User: The target is an Smr domain-containing protein from Bacteroidota.

Target sequence: MEQERYDIEKDKNDFVYWFFSEGPRGRIKKGVRFRHMPDVGKNAFNLAFGDWEDSTKSLDDRVVSNNGDHLKVLHSVAEAVREFMNLWPDAVLHVRGSTSSRTRLYQMGIASFWKEISQEFEIWGKEGKEWGPFKKGVNYGEFLLFKKIN

Starting minibinder: EADPREIFFRLFAFFAENGPPSVEELMDFVVRHGKGLSDREIKFLLALIRRLFGPEIISDEDLARLERRLRRQ

This is the structural model for those sequences.
Amino acid sequence: MEQERYDIEKDKNDFVYWFFSEGPRGRIKKGVRFRHMPDVGKNAFNLAFGDWEDSTKSLDDRVVSNNGDHLKVLHSVAEAVREFMNLWPDAVLHVRGSTSSRTRLYQMGIASFWKEISQEFEIWGKEGKEWGPFKKGVNYGEFLLFKKIN
Amino acid sequence: EADPREIFFRLFAFFAENGPPSVEELMDFVVRHGKGLSDREIKFLLALIRRLFGPEIISDEDLARLERRLRRQ
């Protein structure tokens, strides 16, 4: 299988990456944002992705992607995570969507690339009030992801 | 029973809701929940804490003191 991804561009801001998704709905600028969470810890970041709006420098929370390219998009997001983690190797990424639908989108990404992701990262999900190692088929509300400690 | 990953995740959740901890709050939280950890589990927990918090928040001396407190339990 070919590993396909879009070309990733790093914004001048160290915490934003972007690429263009191309498909039936046209050319859509996507952003991957790592928002620093200093109140939680030095290396704590929130990871979010969605359509990127240049005029407001923000992710569009209302995005429902249906460009027929979800694997290519998710691979592109994974590459952005790898690039960020090369710059910030101690990062602890918190992932939670603004809605349950967006959280499920993140979960689909993790499950789709589980073999690649689980070799490099610890991935835990919160089911109800309890955290546990990520398992396919379980609906989580939040995720934590960080590079494995050797 | 104590689990270093669960302690770490409880710490993360607690301070995500309540803001940055003082060194004493962090140590007290970890010691309270960290009874019965093995040497390997303690080392792993300290590595996770170091990852989340830099030395300007919890120094290497603070981590050494935390380690000693955990071992005395």
């Amino acid at each position: 299988m070919e590993q396909e991804r879009y070309d990733i561009e790093k914004d001048k801001n160290d915490f934003v990456y972007w690429f263009f998704s191309e498909g039936p709905r046209g050319r859509i600028k996507k952003g991957v944002r790592f928002r620093h969470m200093p109140d939680v810890g030095k290396n704590a970041f929130n990871l979010a992705f969605g359509d990127w709006e240049d005029s407001t420098k923000s992710l569009d929370d209302r995005v429902v992607s249906n460009n027929g390219d979800h694997l290519k998009v998710l691979h592109s997001v994974a590459e952005a995570v790898r690039e960020f983690m090369n710059l910030w190797p101690d990062a602890v990424l918190h992932v939670r969507g603004s809605t349950s639908s967006r959280t499920r989108l993140y979960q689909m990404g993790i499950a789709s690339f589980w073999k690649e992701i689980s070799q490099e990262f610890e991935i835990w999900g919160k089911e109800g009030k309890e955290w546990g190692p990520f398992k396919k088929g379980v609906n989580y509300g939040e995720f934590l992801l960080f590079k494995k400690i050797n | 029973e104590a689990d270093p990953r669960e302690i770490f995740f409880r710490l993360f959740a607690f301070f995500a809701e309540n803001g940055p901890p003082s060194v004493e709050e962090l140590m007290d939280f970890v010691v309270r929940h960290g009874k019965g950890l093995s040497d390997r589990e303690i080392k792993f927990l300290l590595a996770l804490i170091r990852r989340l918090f830099g030395p300007e928040i919890i120094s290497d001396e603070d981590l050494a003191r935390l380690e000693r407190r955990l071992r005395r339990q």

Model: All structures and binding changes here are computational predictions, not measurements.

User: The binder's Phe12, in helix 1, rests against target Val40, His94 and Leu144. What happens with Phe12 to Leu?

Model: Predicted binding is reduced, so the starting sequence remains the working design. The variant cannot be placed reliably on the target. Leucine's short, branched side chain may fit this patch poorly.

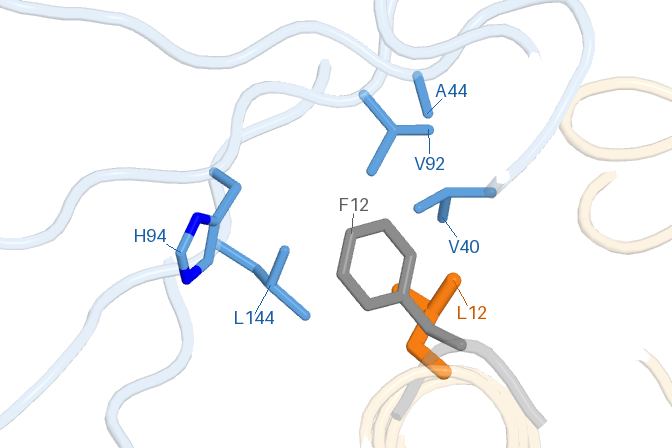
Phe12 to Leu near target Val40, His94 and Leu144, with the old side chain gray, the new one orange and target residues blue. Each close-up shows one of several predicted models, with close polar atoms joined by dashes; the discussion ignores those that don't recur across predictions.

User: Loop residue Pro20 touches target Asp39, and Phe53 in helix 3 meets target Gly41. What about Pro20 to Met with Phe53 to Leu?

Model: Predicted binding is essentially unchanged, and the pair is not kept. Met20 forms a backbone hydrogen bond with Asp39, while Leu53 only grazes target Val40, Gly41 and Lys42. Both edits could be neutral, or they could offset each other.

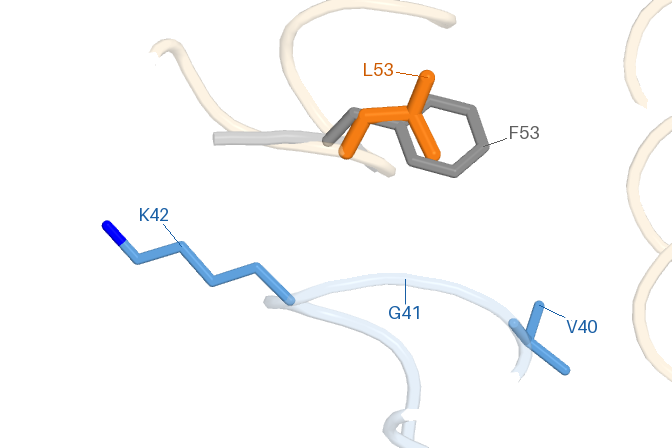
Phe53 to Leu beside target Val40, Gly41 and Lys42.

User: Glu6 in helix 1 brushes target Trp131, and loop residue Pro55 has no consistent contact. How does Glu6 to Asp with Pro55 to Arg fare?

Model: This variant is predicted to bind worse and is dropped. Its placement is uncertain, and the sparse original contacts don't explain the loss.

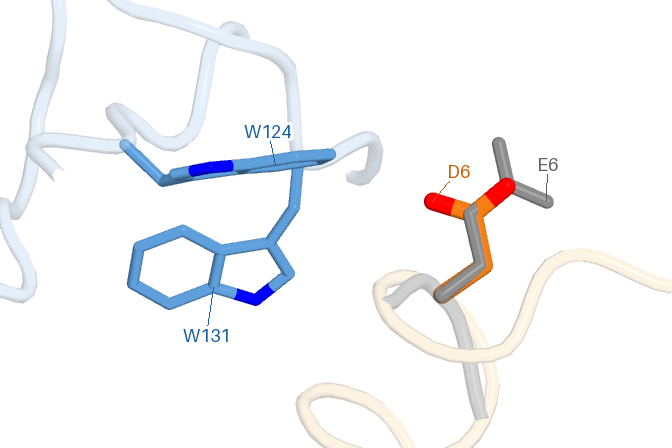
Glu6 to Asp near target Trp124 and Trp131, overlaid on the earlier design's pose.

User: Phe15 in helix 1 skims target Asp39 and Val40. Leu52 in helix 3 sits against target Gly41, Ala44 and Val92, with backbone hydrogen bonds to Lys42 and Asn43. What about Phe15 to Met with Leu52 to Asn?

Model: The pair is predicted to be deleterious and is discarded. No dependable binding arrangement emerges. Polar asparagine plausibly suits Leu52's nonpolar site badly, though Met15 may contribute.

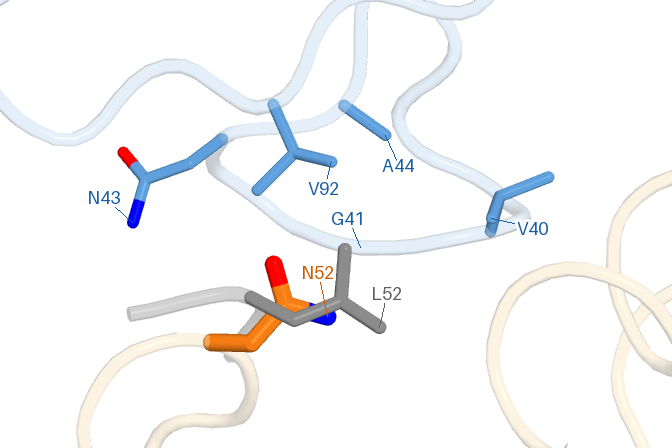
Leu52 to Asn among target Val40, Gly41, Asn43, Ala44 and Val92.

User: Ala13 in helix 1 makes no lasting target contact. What does Ala13 to Glu do?

Model: It is predicted to be neutral, so the working design stands. Glu13 forms a salt bridge with target Lys126 and a hydrogen bond to Trp131. These may only just repay the cost of drawing a charge away from water.

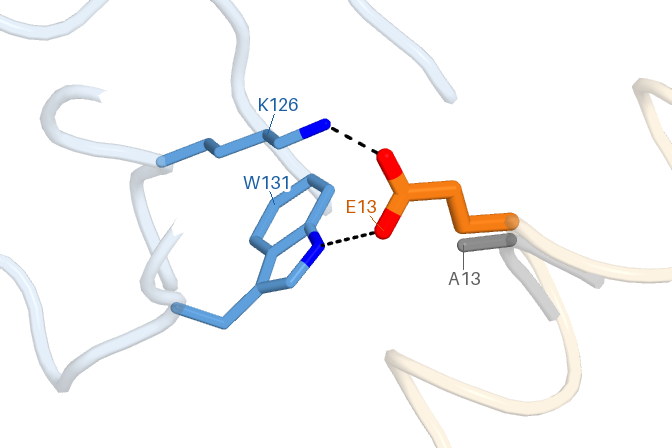
Ala13 to Glu with target Lys126 and Trp131.

User: Phe9 in helix 1 lies against target Trp124, Trp131, Leu144 and Phe146. And Phe9 to Val?

Model: Predicted binding is improved, and this becomes the working design. Val9 keeps the same partners, while binder Phe8 gains target Val92 and Phe146, and binder Phe12 gains Met37. The smaller side chain probably lets the helix settle better against the target's strands.

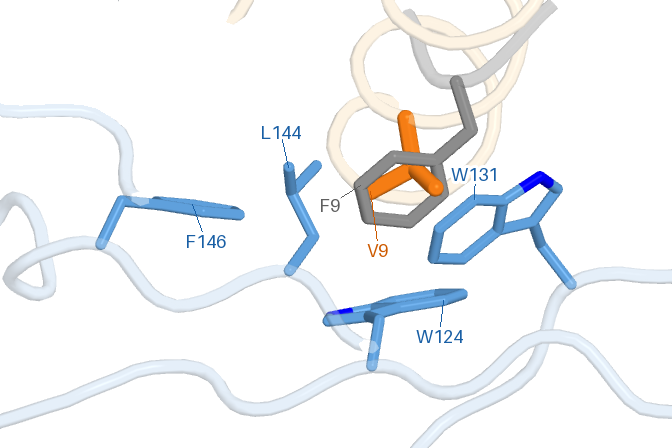
Phe9 to Val against target Trp124, Trp131, Leu144 and Phe146.

User: Phe53 now touches target Val40. What about Phe53 to Leu on its own?

Model: This variant is predicted to bind better and is carried forward. Leu53 only brushes target Val40, Gly41 and Lys42, but binder Leu52 shifts its contact from Gly41 to Val40. Losing the ring may help helix 3 fit this loop. The earlier neutral variant differed by having Met20 and Phe9.

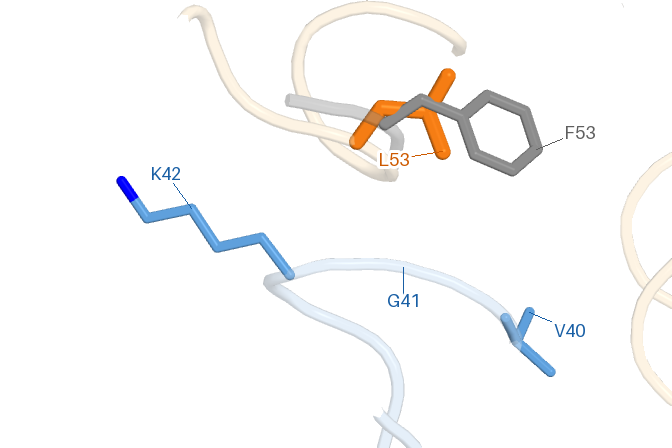
Phe53 to Leu next to target Val40, Gly41 and Lys42.

User: Pro20 still rests against target Asp39. How about Pro20 to Leu?

Model: The edit is predicted to be beneficial and joins the working design. Leu20 touches target Asp39 and Val40 and forms a backbone hydrogen bond with Asp39. Unlike proline, leucine has a backbone NH to donate. Met20 also makes this bond in its neutral pair, so leucine's shape or its surroundings may matter too.

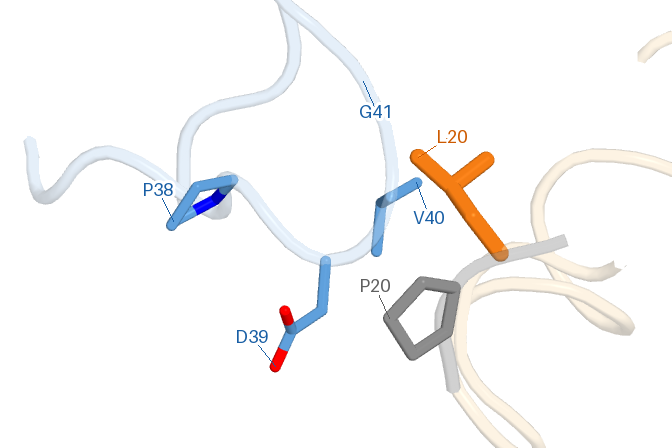
Pro20 to Leu along target Pro38, Asp39, Val40 and Gly41.

User: Leu48 in helix 3 touches target Phe146 and Ile149, and Leu52 touches Ala44 and Val92 while holding its backbone bonds. What about Leu48 to Met with Leu52 to Tyr?

Model: Predicted binding is sharply reduced, and both edits are dropped. Met48 keeps its partners, but Tyr52 loses the backbone bonds to target Lys42 and Asn43 and reaches toward Asp90, Phe146, Lys147 and Ile149. Binder Phe12 also loses Met37 and His94. The bulky ring likely displaces the binder, although its effect isn't isolated.

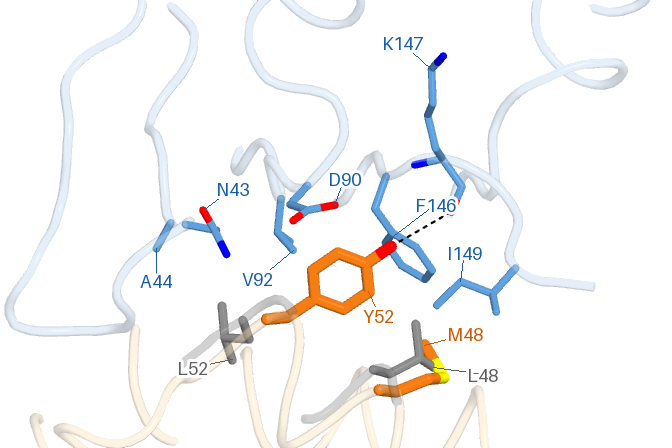
Leu48 to Met and Leu52 to Tyr near target Ala44, Asp90, Val92, Phe146, Lys147 and Ile149.

User: Glu17 in helix 1 just reaches target Lys126. What comes of Glu17 to Ala?

Model: Predicted binding is about the same, so Glu17 stays. Ala17 has no persistent contact, while binder Arg10 gains a salt bridge with target Glu130. Position 17 seems peripheral.

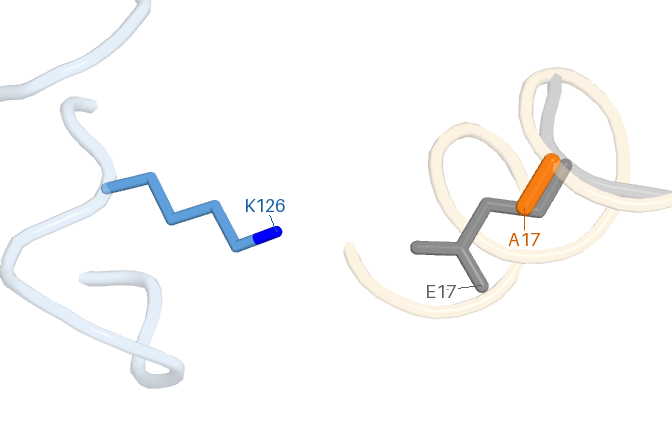
Glu17 to Ala near target Lys126.

User: Leu53 lightly touches target Val40, Gly41 and Lys42. And Leu53 to Met?

Model: The edit is predicted to be deleterious, so Leu53 remains. Met53 makes the same faint contacts, but binder Leu20 loses Val40. Leucine may brace this region better, though the contacts offer little explanation.

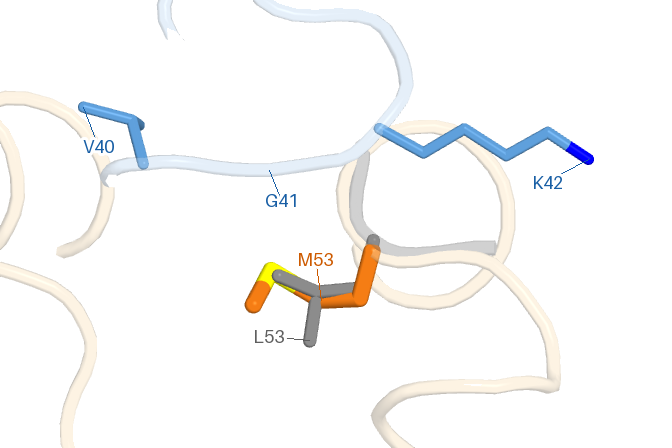
Leu53 to Met beside target Val40, Gly41 and Lys42.

User: Arg51 in helix 3 lies against target Asp90 and Ile149, forms a salt bridge with Asp90, and hydrogen bonds to Lys147's backbone. Its own backbone bonds to Asn43. What about Arg51 to Lys?

Model: The variant is predicted to bind worse and is set aside. Lys51 keeps the Asn43 bond and still touches Asp90, but loses the salt bridge, the Lys147 bond and the Ile149 contact. Arginine's broad guanidinium group apparently spans partners that a single amine cannot.

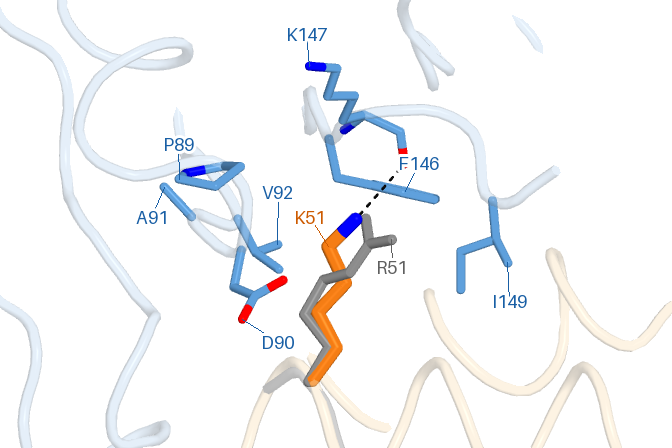
Arg51 to Lys near target Asp90, Lys147 and Ile149.

User: Ala16 in helix 1 grazes target Val40, and Leu52 still sits against Ala44 and Val92. How does Ala16 to Gly with Leu52 to His fare?

Model: Predicted binding is greatly reduced, and neither edit is kept. Gly16 still grazes Val40. His52 bonds to target Asn43 and Asp90 and touches Val92 and Phe146, but loses Ala44 and the backbone bond to Lys42. Binder Phe12 again loses Met37 and His94. A polar ring may fit poorly here, and glycine may also loosen helix 1.

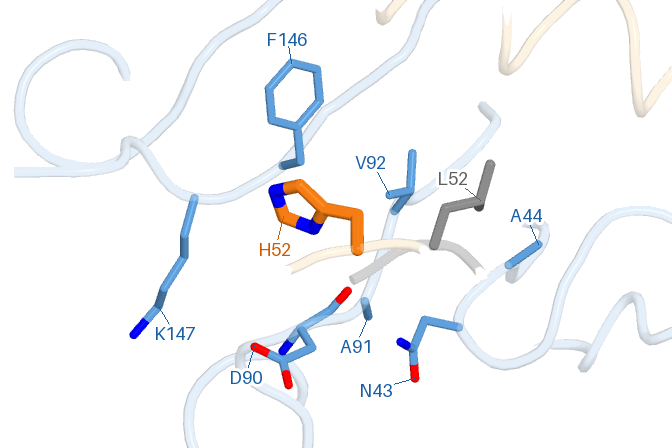
Leu52 to His among target Asn43, Ala44, Asp90, Val92 and Phe146.

User: Ala13 now touches target Trp131, and Phe15 touches Val40. What about Ala13 to Glu with Phe15 to Asn?

Model: Together they are predicted to be beneficial, and both enter the working design. Glu13 again engages target Lys126 and Trp131, while Asn15 stays against Val40 and hydrogen bonds to its backbone. Both polar groups find partners, which may explain the gain. Glu13 alone is predicted to be neutral in the starting design, but other positions now differ, so Asn15 cannot take sole credit.

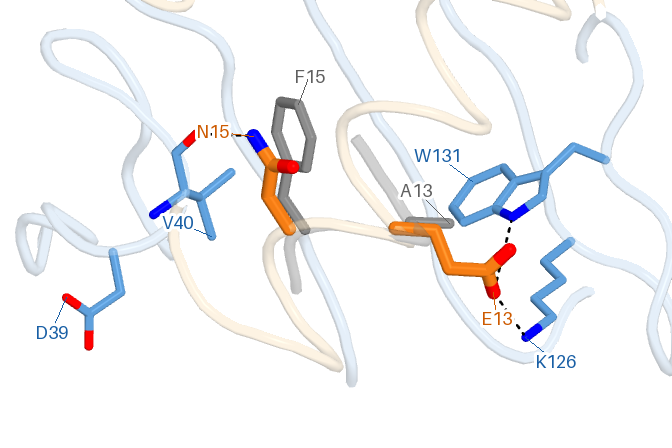
Ala13 to Glu and Phe15 to Asn with target Asp39, Val40, Lys126 and Trp131.

User: Leu48 lies against target Phe146 and Ile149. What does Leu48 to Trp do?

Model: Predicted binding is effectively unchanged, so Leu48 is retained. Trp48 keeps both partners and adds a hydrogen bond to target Lys147's backbone. The site seems to have room for bulk without rewarding it.

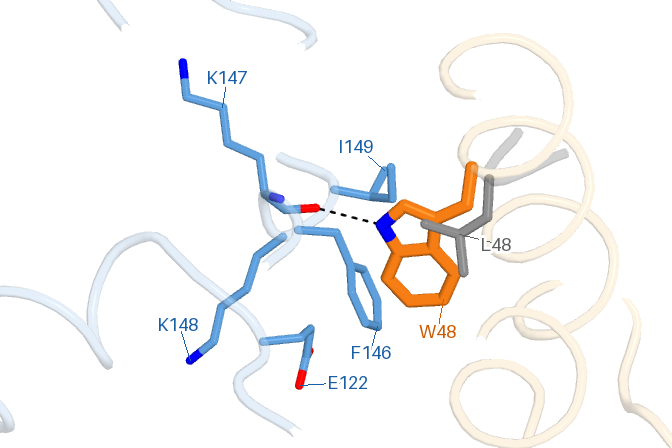
Leu48 to Trp near target Phe146, Lys147 and Ile149.

User: Phe12 now contacts target Met37, Val40, Ala44, Val92, His94 and Leu144. How about Phe12 to Met?

Model: The edit is predicted to be neutral and is not adopted. Met12 touches only Val40, Val92 and Leu144, while binder Phe8 gains Trp124. Long, flexible methionine may adapt where leucine does not, although that comparison spans different working designs.

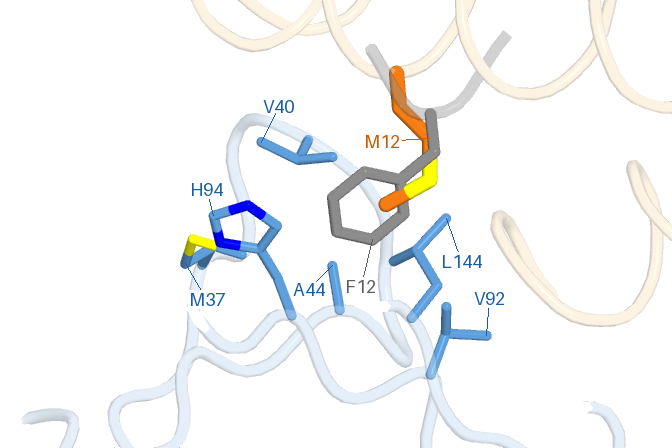
Phe12 to Met among target Met37, Val40, Ala44, Val92, His94 and Leu144.

User: Which design is best overall, and what does this target want?

Model: The best carries Phe9 to Val, Ala13 to Glu, Phe15 to Asn, Pro20 to Leu and Phe53 to Leu. It is predicted to bind far better than the start, with a confidently modelled interface.

Final sequence: EADPREIFVRLFEFNAENGLPSVEELMDFVVRHGKGLSDREIKFLLALIRRLLGPEIISDEDLARLERRLRRQ

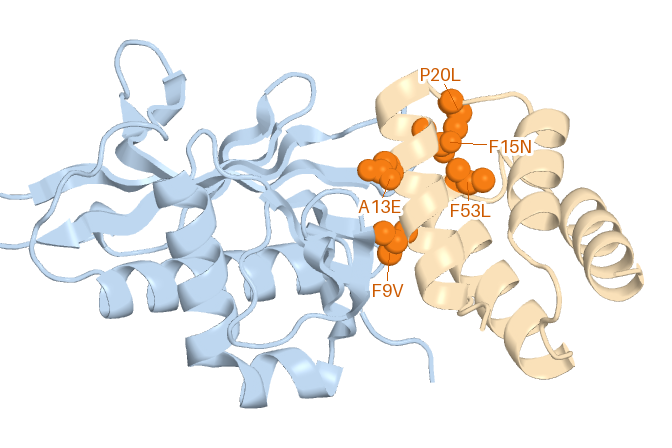
The final complex, with the target pale blue, the binder pale orange and side chains that differ from the start as orange spheres.

The predictions favor a nonpolar face on helix 1, with Phe8 against target Val92 and Phe146, compact Val9 against Trp124, Trp131 and Leu144, and phenylalanine or methionine at position 12. Beside it, binder Arg5 pairs with target Glu122, and Glu13 and Asn15 are favored together. Leu20 suits the target's loop at Asp39.

On helix 3, they favor Arg51 bridging target Asp90 and Lys147, Leu52 against Ala44 and Val92 with its backbone bonds intact, and leucine at position 53. Position 48 accepts leucine or tryptophan, and position 17 tolerates alanine.

They disfavor leucine at 12, lysine at 51, methionine at 53, and Asp6 paired with Arg55. Polar or aromatic replacements for Leu52 look especially risky, though each comes with a second edit. Throughout, fit appears to matter more than side-chain size or an extra hydrogen bond.